# Antibody Fv changes against a halobacterial output domain-containing protein

The target is a halobacterial output domain-containing protein from Halobacteriales.

Target sequence: MYEYELDDDEPPSEGIPMVVAAVEDCSLTEMTQLGKRIDPDALNRLLEEAPDDEMRVRFRYSGYGVSVTCDEVRVDEAPADFP

Starting Fv, numbered sequentially along each chain: VH: DVQLQESGPSLVKPSQTLSLTCSVTGDSITRRPWSWIRKFPGNRLEYMGFVLSTGHPFYNPSLKSRISITRDTSKNQYYLDLNSVTTEDTATYYCANRPLEYWGQGTLVTVSA VL: DIVLTQSPATLSVTPGNSVSLSCRASQSVYRYLHWYQQKSHESPRLLIKYADKLASGIPSRFSGSGSGTDFTLSINSVETEDFGMYFCQQSGLTHSTFGGGTKLEIK

In silico complex, binder last:
């Protein structure tokens, strides 16, 4: 489990690739674009309109389970072995 | 109330390492990402990299072999090291938060023999 | 790298007229496009974040629009204090990049 606290000005969709890249220990340019998995604008609007403890979105991204609220991004630390 | 200030040498010789410090007040460097940006003569801006609130750095691929961004959380400072500089690294260097809302005043670094 | 192409390179305008500045991305950046103003001897100042959100303390004559690859910064009724350089910046999808800038100057 890797947890990252989002700042008030930090949209969830920008945090997700950064956290996953940190877990992978890779560059952002090596990451699949988040938009291929989930619409980043829609994700941000959804979470912005709901209090953080009342809305949590989960999806797979880059081989990890991602769980996100307006306040944090969580990533499972034990990814499946991928090439 | 967030303030950033760059400090370091204004003149560096070719082949040496450029080392800069950003001192942050009004916020903790462990609560958000912090960036380095430079502006070349001729008004071209380059995003050099940033460090996450957790300490993990991300670098511009064009600088990856030469750049290091680190921090000292006890001093609330983060640092830029750029190795093997040439005259093409002459620029004004800025520190900023991410998403670049608060900027330091910038420091001109000249690389010259 | 995502390349941001700003046009025109220089825009001459008489104060009181309105202008639009263009930023075009080499691939979709969704709404992760921000606009900055930089005057001589100053640090950049954030004007517009996320395509169309006005930054704190920025006059309402500034506005932004667009998504995907084509973005516009509009200045209604340009004032003498608005002359300077304008840059776009993309964030959050790959490493961040800036456009080459548009110089807004008095005609």
């Amino acid at each position: 489990m890797y947890e990252y606290e989002l700042d008030d000005d930090e949209p969830p969709s920008e945090g997700i690739p950064m956290v996953v890249a940190a877990v992978e220990d890779c560059s952002l340019t090596e990451m699949t674009q988040l938009g291929k998995r989930i619409d980043p604008d829609a994700l941000n609007r959804l979470l912005e309109e709901a209090p953080d403890d009342e809305m949590r979105v989960r999806f797979r991204y880059s081989g990890y389970g991602v769980s996100v609220t307006c306040d944090e991004v969580r990533v499972d630390e034990a990814p499946a072995d991928f090439p | 109330d967030v303030q950033l200030q760059e400090s370091g040498p204004s003149l560096v010789k070719p082949s040496q390492t450029l080392s800069l410090t950003c001192s942050v007040t009004g916020d903790s460097i462990t609560r958000r990402p912090w960036s380095w940006i430079r502006k070349f003569p001729g008004n071209r801006l380059e995003y050099m990299g940033f460090v996450l609130s957790t300490g993990h750095p991300f670098y511009n691929p064009s600088l990856k072999s030469r750049i290091s961004i680190t921090r000292d959380t006890s001093k609330n400072q983060y640092y830029l090291d750029l190795n093997s500089v040439t005259t093409e690294d002459t620029a004004t260097y800025y520190c900023a938060n991410r998403p670049l809302e608060y900027w330091g005043q910038g420091t001109l670094v000249t690389v010259s023999a | 790298d995502i390349v941001l192409t700003q046009s025109p390179a220089t825009l001459s305008v008489t104060p009181g007229n309105s202008v639009s500045l263009s930023c075009r991305a080499s691939q979709s950046v969704y709404r992760y496009l921000h606009w900055y103003q930089q005057k001589s001897h100053e640090s950049p100042r954030l004007l517009i974040k996320y395509a169309d959100k006005l930054a704190s303390g920025i006059p309402s004559r500034f506005s932004g629009s667009g998504s995907g690859t084509d973005f516009t910064l509009s200045i209604n009724s340009v004032e003498t204090e608005d002359f300077g350089m304008y840059f776009c910046q993309q964030s959050g999808l790959t490493h961040s990049t800036f456009g080459g800038g548009t110089k807004l100057e008095i005609k």

Every structure and outcome here is a computed prediction, with no binding measured.

## Trial 1: heavy-chain P33N

Heavy-chain P33, in CDR-H1, only grazes target Y4 and E10. With asparagine in its place, the design ranks better than the start and becomes the reference, the design that subsequent changes build on.

N33 forms a hydrogen bond to target Y4. Proline has no hydrogen-bond donor, so a small amide probably makes better use of this spot beside the target's strand. Elsewhere, light-chain H95 gains contact with target T29, and heavy-chain R98 loses contact with target M18.

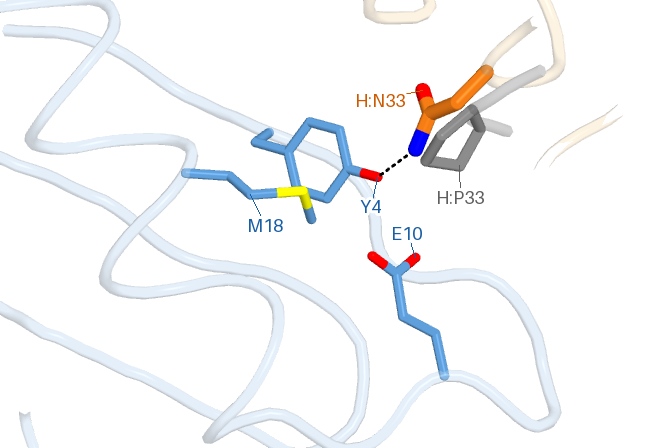
Heavy-chain P33N near target Y4, E10 and M18, with the old side chain in gray, the new one in orange and target residues in blue. Only one of the repeated predictions is pictured each time, with dashes for its possible hydrogen bonds; the description keeps to bonds found in a majority of the models.

## Trial 2: heavy-chain T54S / light-chain T94Q

Heavy-chain T54, in CDR-H2, rests against target Y2 and hydrogen-bonds to it. Light-chain T94, in CDR-L3, skims target L28 and T29. The modelled interaction gets weaker, and the reference stays.

S54 keeps only a faint contact with Y2, while Q94 settles against T29. Light-chain H95 loses T29, and light-chain K53 gains a salt bridge to target E48. Threonine's methyl group may help hold its hydroxyl against Y2, although either change could account for the decline.

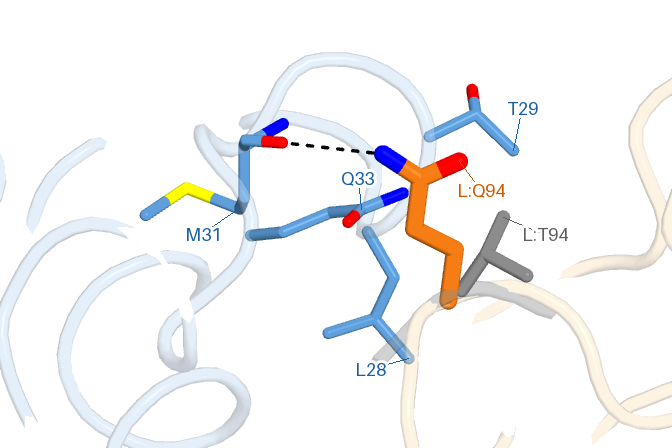
Light-chain T94Q with target L28, T29, M31 and Q33.

## Trial 3: light-chain Y50W/H95M

Light-chain Y50, in CDR-L2, lies against target P11 and hydrogen-bonds to E14. Light-chain H95, in CDR-L3, contacts target T29. This pair ranks far worse and is dropped.

W50 retains the P11 contact but not the bond to E14, and M95 only brushes L28 and T29. Light-chain Y32 also loses contact with P11. Removing a hydroxyl suited to the E14 carboxylate is a plausible cost, but it cannot be separated from the effect of M95.

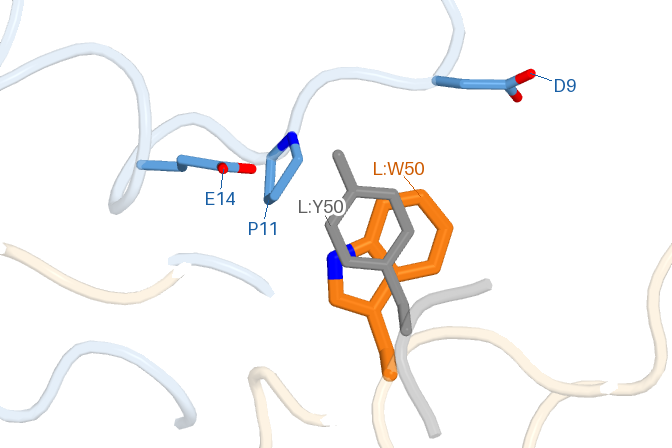
Light-chain Y50W with target D9, P11 and E14.

## Trial 4: heavy-chain F58Y / light-chain Y50V

Heavy-chain F58, in CDR-H2, covers a hydrophobic patch of target M18, A21, A22 and L28. Light-chain Y50 supplies the P11 contact and the hydrogen bond to E14. The predicted interaction becomes far weaker, so neither change is kept.

The variant cannot be placed reliably on the target, leaving no new contacts to interpret. Y58 could push a hydroxyl into nonpolar surroundings, and V50 lacks both tyrosine's ring and its hydroxyl. Either or both may be responsible.

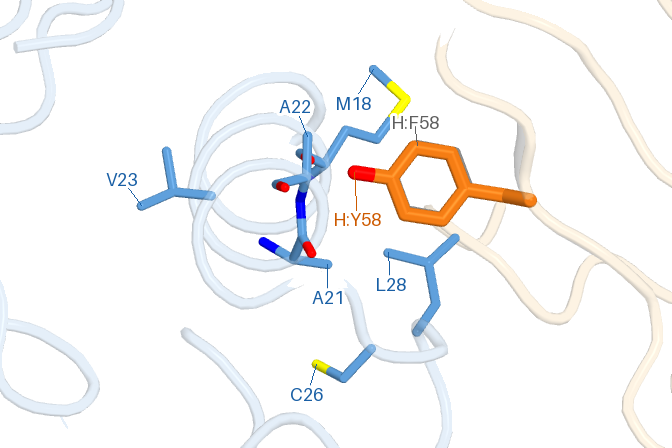
Heavy-chain F58Y overlaid on the reference pose, with target M18, A21, A22 and L28.

## Trial 5: heavy-chain H56L

Heavy-chain H56, in CDR-H2, sits against target A22. Leucine here ranks far worse, and histidine stays.

The prediction settles on no dependable binding arrangement. Although leucine might seem a good partner for alanine, this site borders the target's acidic D25, where a flat, polar ring may fit better than a branched hydrocarbon. The contacts alone do not explain so large a loss.

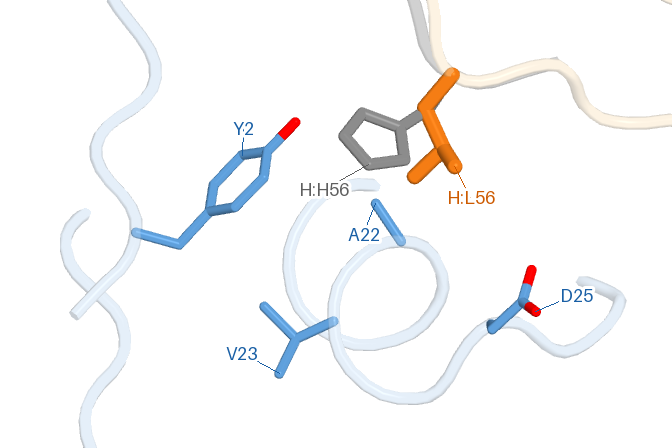
Heavy-chain H56L overlaid on the reference pose, with target Y2, A22, V23 and D25.

## Trial 6: heavy-chain F58M

The ring of heavy-chain F58 spans target M18, A21, A22 and L28. Methionine weakens the modelled interaction and is not retained.

M58 makes only glancing contact with target M18, A21 and C26, and light-chain H95 loses T29. Hydrophobicity alone seems insufficient, since a thin, flexible side chain covers less of this helical surface than a broad, rigid ring.

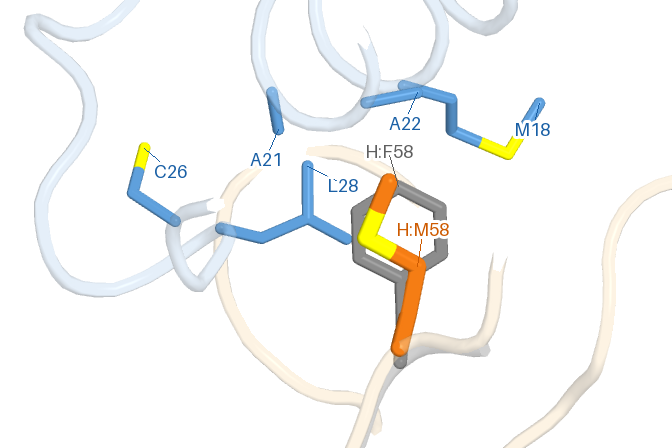
Heavy-chain F58M with target M18, A21, A22, C26 and L28.

## Trial 7: heavy-chain T54E / light-chain Y30D

Heavy-chain T54 holds target Y2 through close contact and a hydrogen bond, while light-chain Y30, in CDR-L1, leans on target P40. The result ranks far below the reference and is discarded.

No trustworthy pose emerges. Both changes bring negative charge to an acidic target, with E3 beside Y2 and D41 beside P40. Repulsion and the loss of the original contacts are both plausible causes, and the two changes cannot be weighed separately.

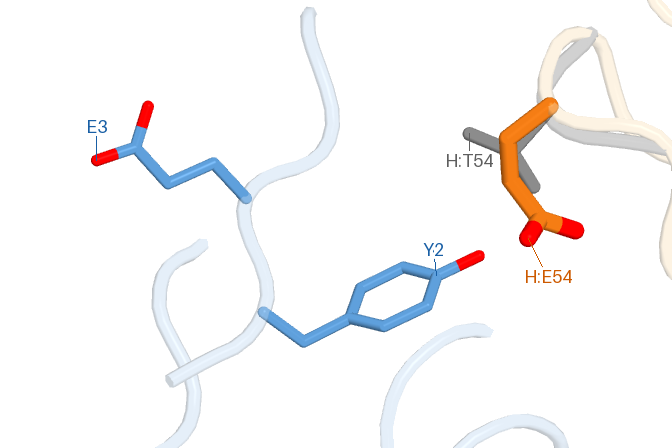
Heavy-chain T54E overlaid on the reference pose, with target Y2 and E3.

## Trial 8: light-chain Y30N

Light-chain Y30, whose ring meets target P40, now changes alone. The modelled interaction is weaker with asparagine, so tyrosine remains.

N30 has no persistent contact with the target. The hydrogen bond from light-chain Q27 to target Q33 disappears too, as does the contact between light-chain H95 and target T29. Aromatic rings stack well on proline, and a short amide probably cannot replace that surface even though it avoids adding charge.

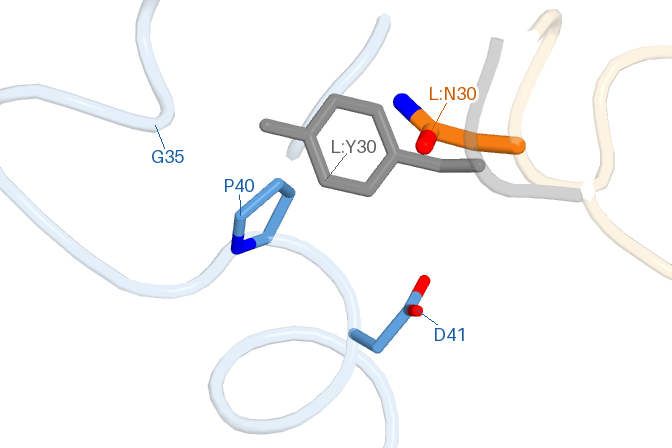
Light-chain Y30N with target G35, P40 and D41.

## Trial 9: heavy-chain R98F / light-chain Y32L

In the reference, heavy-chain R98 of CDR-H3 forms a salt bridge with target E14. Light-chain Y32, in CDR-L1, contacts target P11 and E14 and hydrogen-bonds to S13 and N44. The modelled interaction gets stronger, and this variant becomes the reference, carrying both changes along with heavy-chain N33.

F98 lies against E14 and M18, whereas L32 only lightly contacts P11, S13 and E14. Light-chain K49 gains contact with target D9, and light-chain H95 loses T29. Burying nonpolar surface around M18 may outweigh the lost salt bridge and hydrogen bonds, though this trial alone cannot assign the gain to either change.

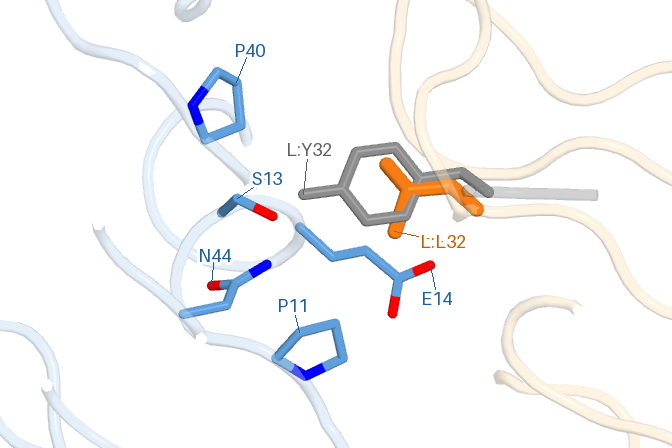
Light-chain Y32L with target P11, S13, E14, P40 and N44.

## Trial 10: heavy-chain S53F/T54G

In CDR-H2, heavy-chain S53 sits at the fringe of target Y4, and T54 contacts and hydrogen-bonds to target Y2. Changing both gives a far worse ranking, and the reference is unchanged.

F53 reaches target E3 and Y4, but G54 has no lasting target contact. Light-chain Y50 picks up target E10, while heavy-chain H56 loses D25, heavy-chain P61 loses T29 and light-chain Q27 loses its bond to Q33. These scattered losses suggest a shifted fit, which could stem from the bulky ring, the missing threonine or both.

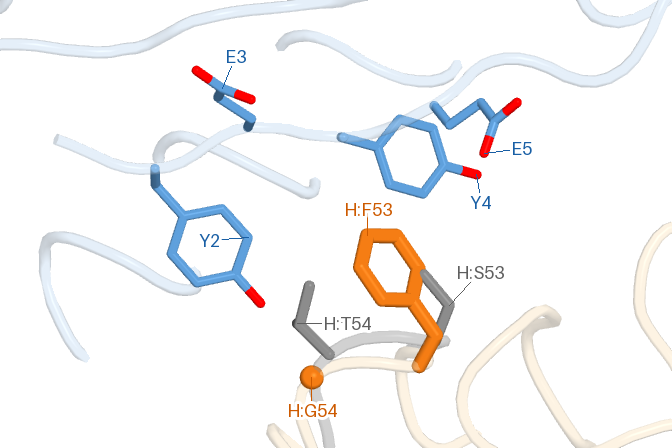
Heavy-chain S53F/T54G with target Y2, E3, Y4 and E5.

## Trial 11: heavy-chain P99Q

Heavy-chain P99, in CDR-H3, makes no consistent contact with the target. Glutamine leaves the predicted interaction far weaker and is set aside.

The variant's position on the target is uncertain, and no lost direct contact explains this. Proline restricts the backbone, so it may hold this short loop in a shape that presents the neighbouring F98 to the target.

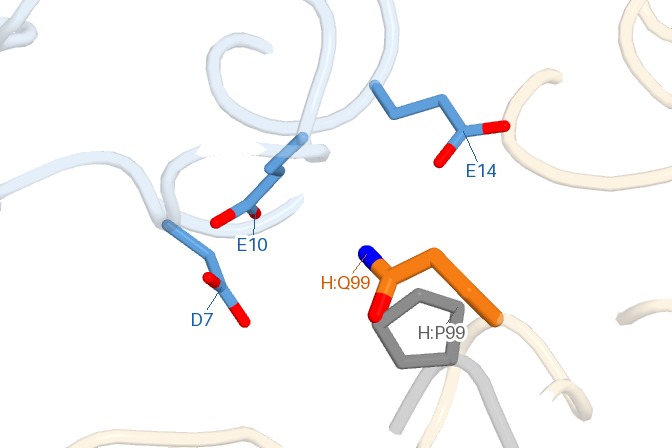
Heavy-chain P99Q overlaid on the reference pose, with target D7, E10 and E14.

## Trial 12: heavy-chain F98R

Heavy-chain F98 rests on target E14 and M18, and this change restores the original arginine while leaving light-chain L32 in place. The design ranks far worse, so F98 is kept.

R98 contacts M18 but does not recover its salt bridge with E14. Heavy-chain E101 comes close to the like-charged target D9. Contacts disappear between heavy-chain T54 and Y2, light-chain Y30 and D41, and light-chain K49 and D9. A new bond from heavy-chain N33 to target E10 and a contact from light-chain Y30 to G35 evidently do not compensate.

This isolates the value of F98 when L32 is present, probably because the ring fits the surface across E14 and M18 better. It does not show that L32 helps in its own right.

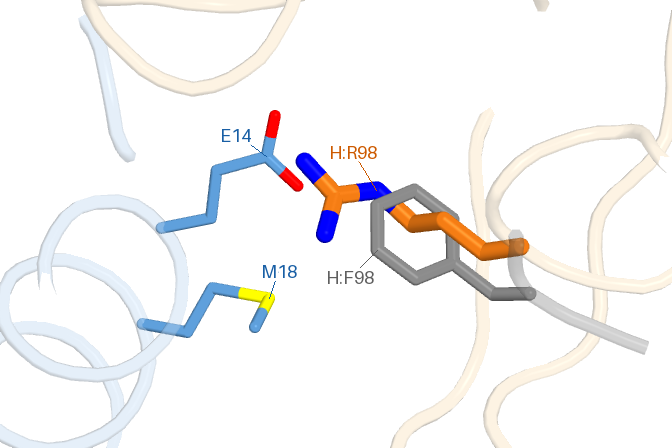
Heavy-chain F98R with target E14 and M18.

## Trial 13: heavy-chain F58I

Isoleucine replaces heavy-chain F58, the ring covering target M18, A21, A22 and L28. The modelled interaction weakens, and the change is not carried forward.

I58 keeps M18 and L28 but misses both alanines, and heavy-chain F50 loses L28. Heavy-chain P61 gains target S27, and light-chain H95 regains T29. As with methionine, an aliphatic side chain appears to cover too little of the patch.

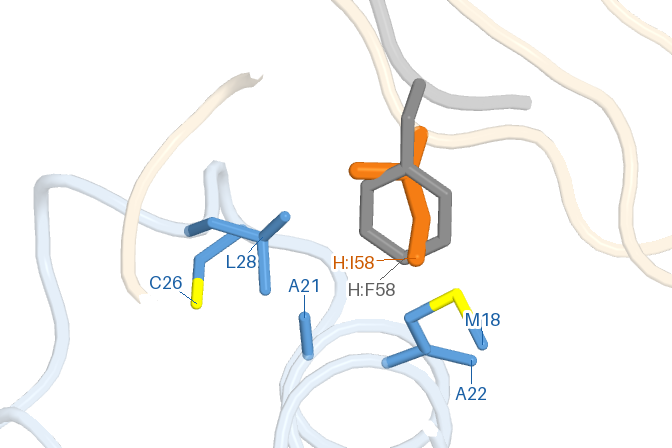
Heavy-chain F58I with target M18, A21, A22, C26 and L28.

## Trial 14: heavy-chain L52Y/F58Y

Heavy-chain L52, in CDR-H2, touches target Y4 and M18, next to the patch under heavy-chain F58. With tyrosine at both positions, the ranking is far worse and the reference stands.

The prediction offers no reliable complex. Extra bulk and two hydroxyls may crowd the nonpolar surface around M18. Both variants containing F58Y fare very poorly, which casts suspicion on it, but each also carries a second change.

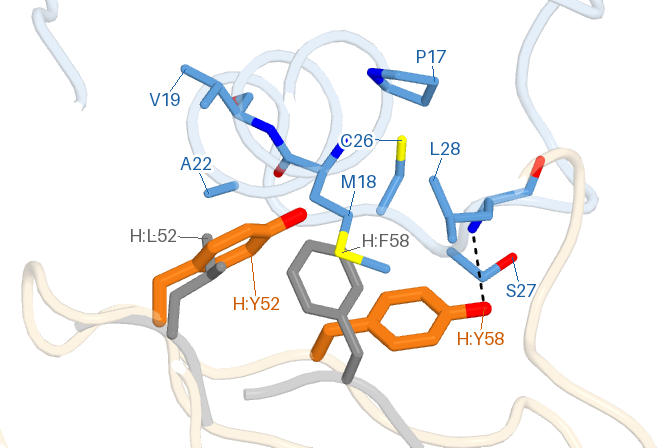
Heavy-chain L52Y/F58Y overlaid on the reference pose, with target M18, V19, A22 and L28.

## Trial 15: light-chain T94G

Light-chain T94 has only marginal contact with target L28 and T29. Glycine makes the modelled interaction stronger, and the variant becomes the reference.

G94 remains at the margin of the same two residues, so contacts do not explain the gain. Removing a branched side chain may relieve crowding or let CDR-L3 adopt a more comfortable backbone shape.

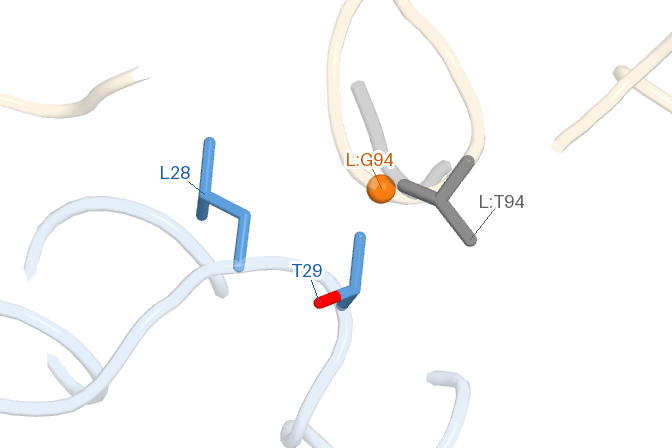
Light-chain T94G with target L28 and T29.

## The final design

The best design carries heavy-chain P33N/R98F and light-chain Y32L/T94G. It ranks far better than the start, and its interface is predicted with confidence.

Final sequence: VH: DVQLQESGPSLVKPSQTLSLTCSVTGDSITRRNWSWIRKFPGNRLEYMGFVLSTGHPFYNPSLKSRISITRDTSKNQYYLDLNSVTTEDTATYYCANFPLEYWGQGTLVTVSA VL: DIVLTQSPATLSVTPGNSVSLSCRASQSVYRLLHWYQQKSHESPRLLIKYADKLASGIPSRFSGSGSGTDFTLSINSVETEDFGMYFCQQSGLGHSTFGGGTKLEIK

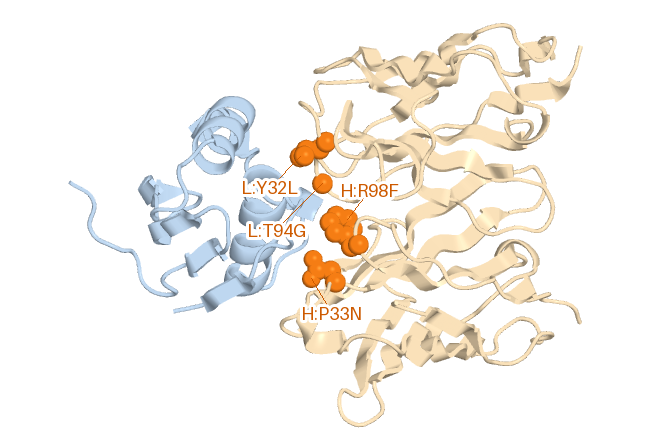
The whole final complex, with the target in pale blue, the binder in pale orange and side chains that differ from the start as orange spheres.

## What the predictions favor for this target

The predictions favor nonpolar coverage of target M18, A21, A22 and L28. Heavy-chain F58 spans this patch, flanked by F50 and L52, and heavy-chain F98 extends the coverage to E14. Phenylalanine is preferred over methionine or isoleucine at position 58, and over arginine at position 98 alongside light-chain L32.

Around this core, the favored design uses small polar side chains on the target's strand, with heavy-chain N33 bonding to Y4 and T54 to Y2. It keeps rings at heavy-chain H56, against A22 and D25, and light-chain Y30, against P40. Light-chain Y50 and S91 hydrogen-bond to target E14. Heavy-chain R32 and light-chain K49 and K53 pair with target D7, D9 and E48, respectively, although these salt bridges are not tested directly.

Loop shape also seems to matter, with proline favored at heavy-chain 99 and glycine at light-chain 94. The predictions argue against leucine at heavy-chain 56 and short polar residues at light-chain 30. On the less certain evidence of paired changes, they also discourage adding acidic side chains, putting tyrosines into the hydrophobic core, and replacing heavy-chain T54 or light-chain Y50.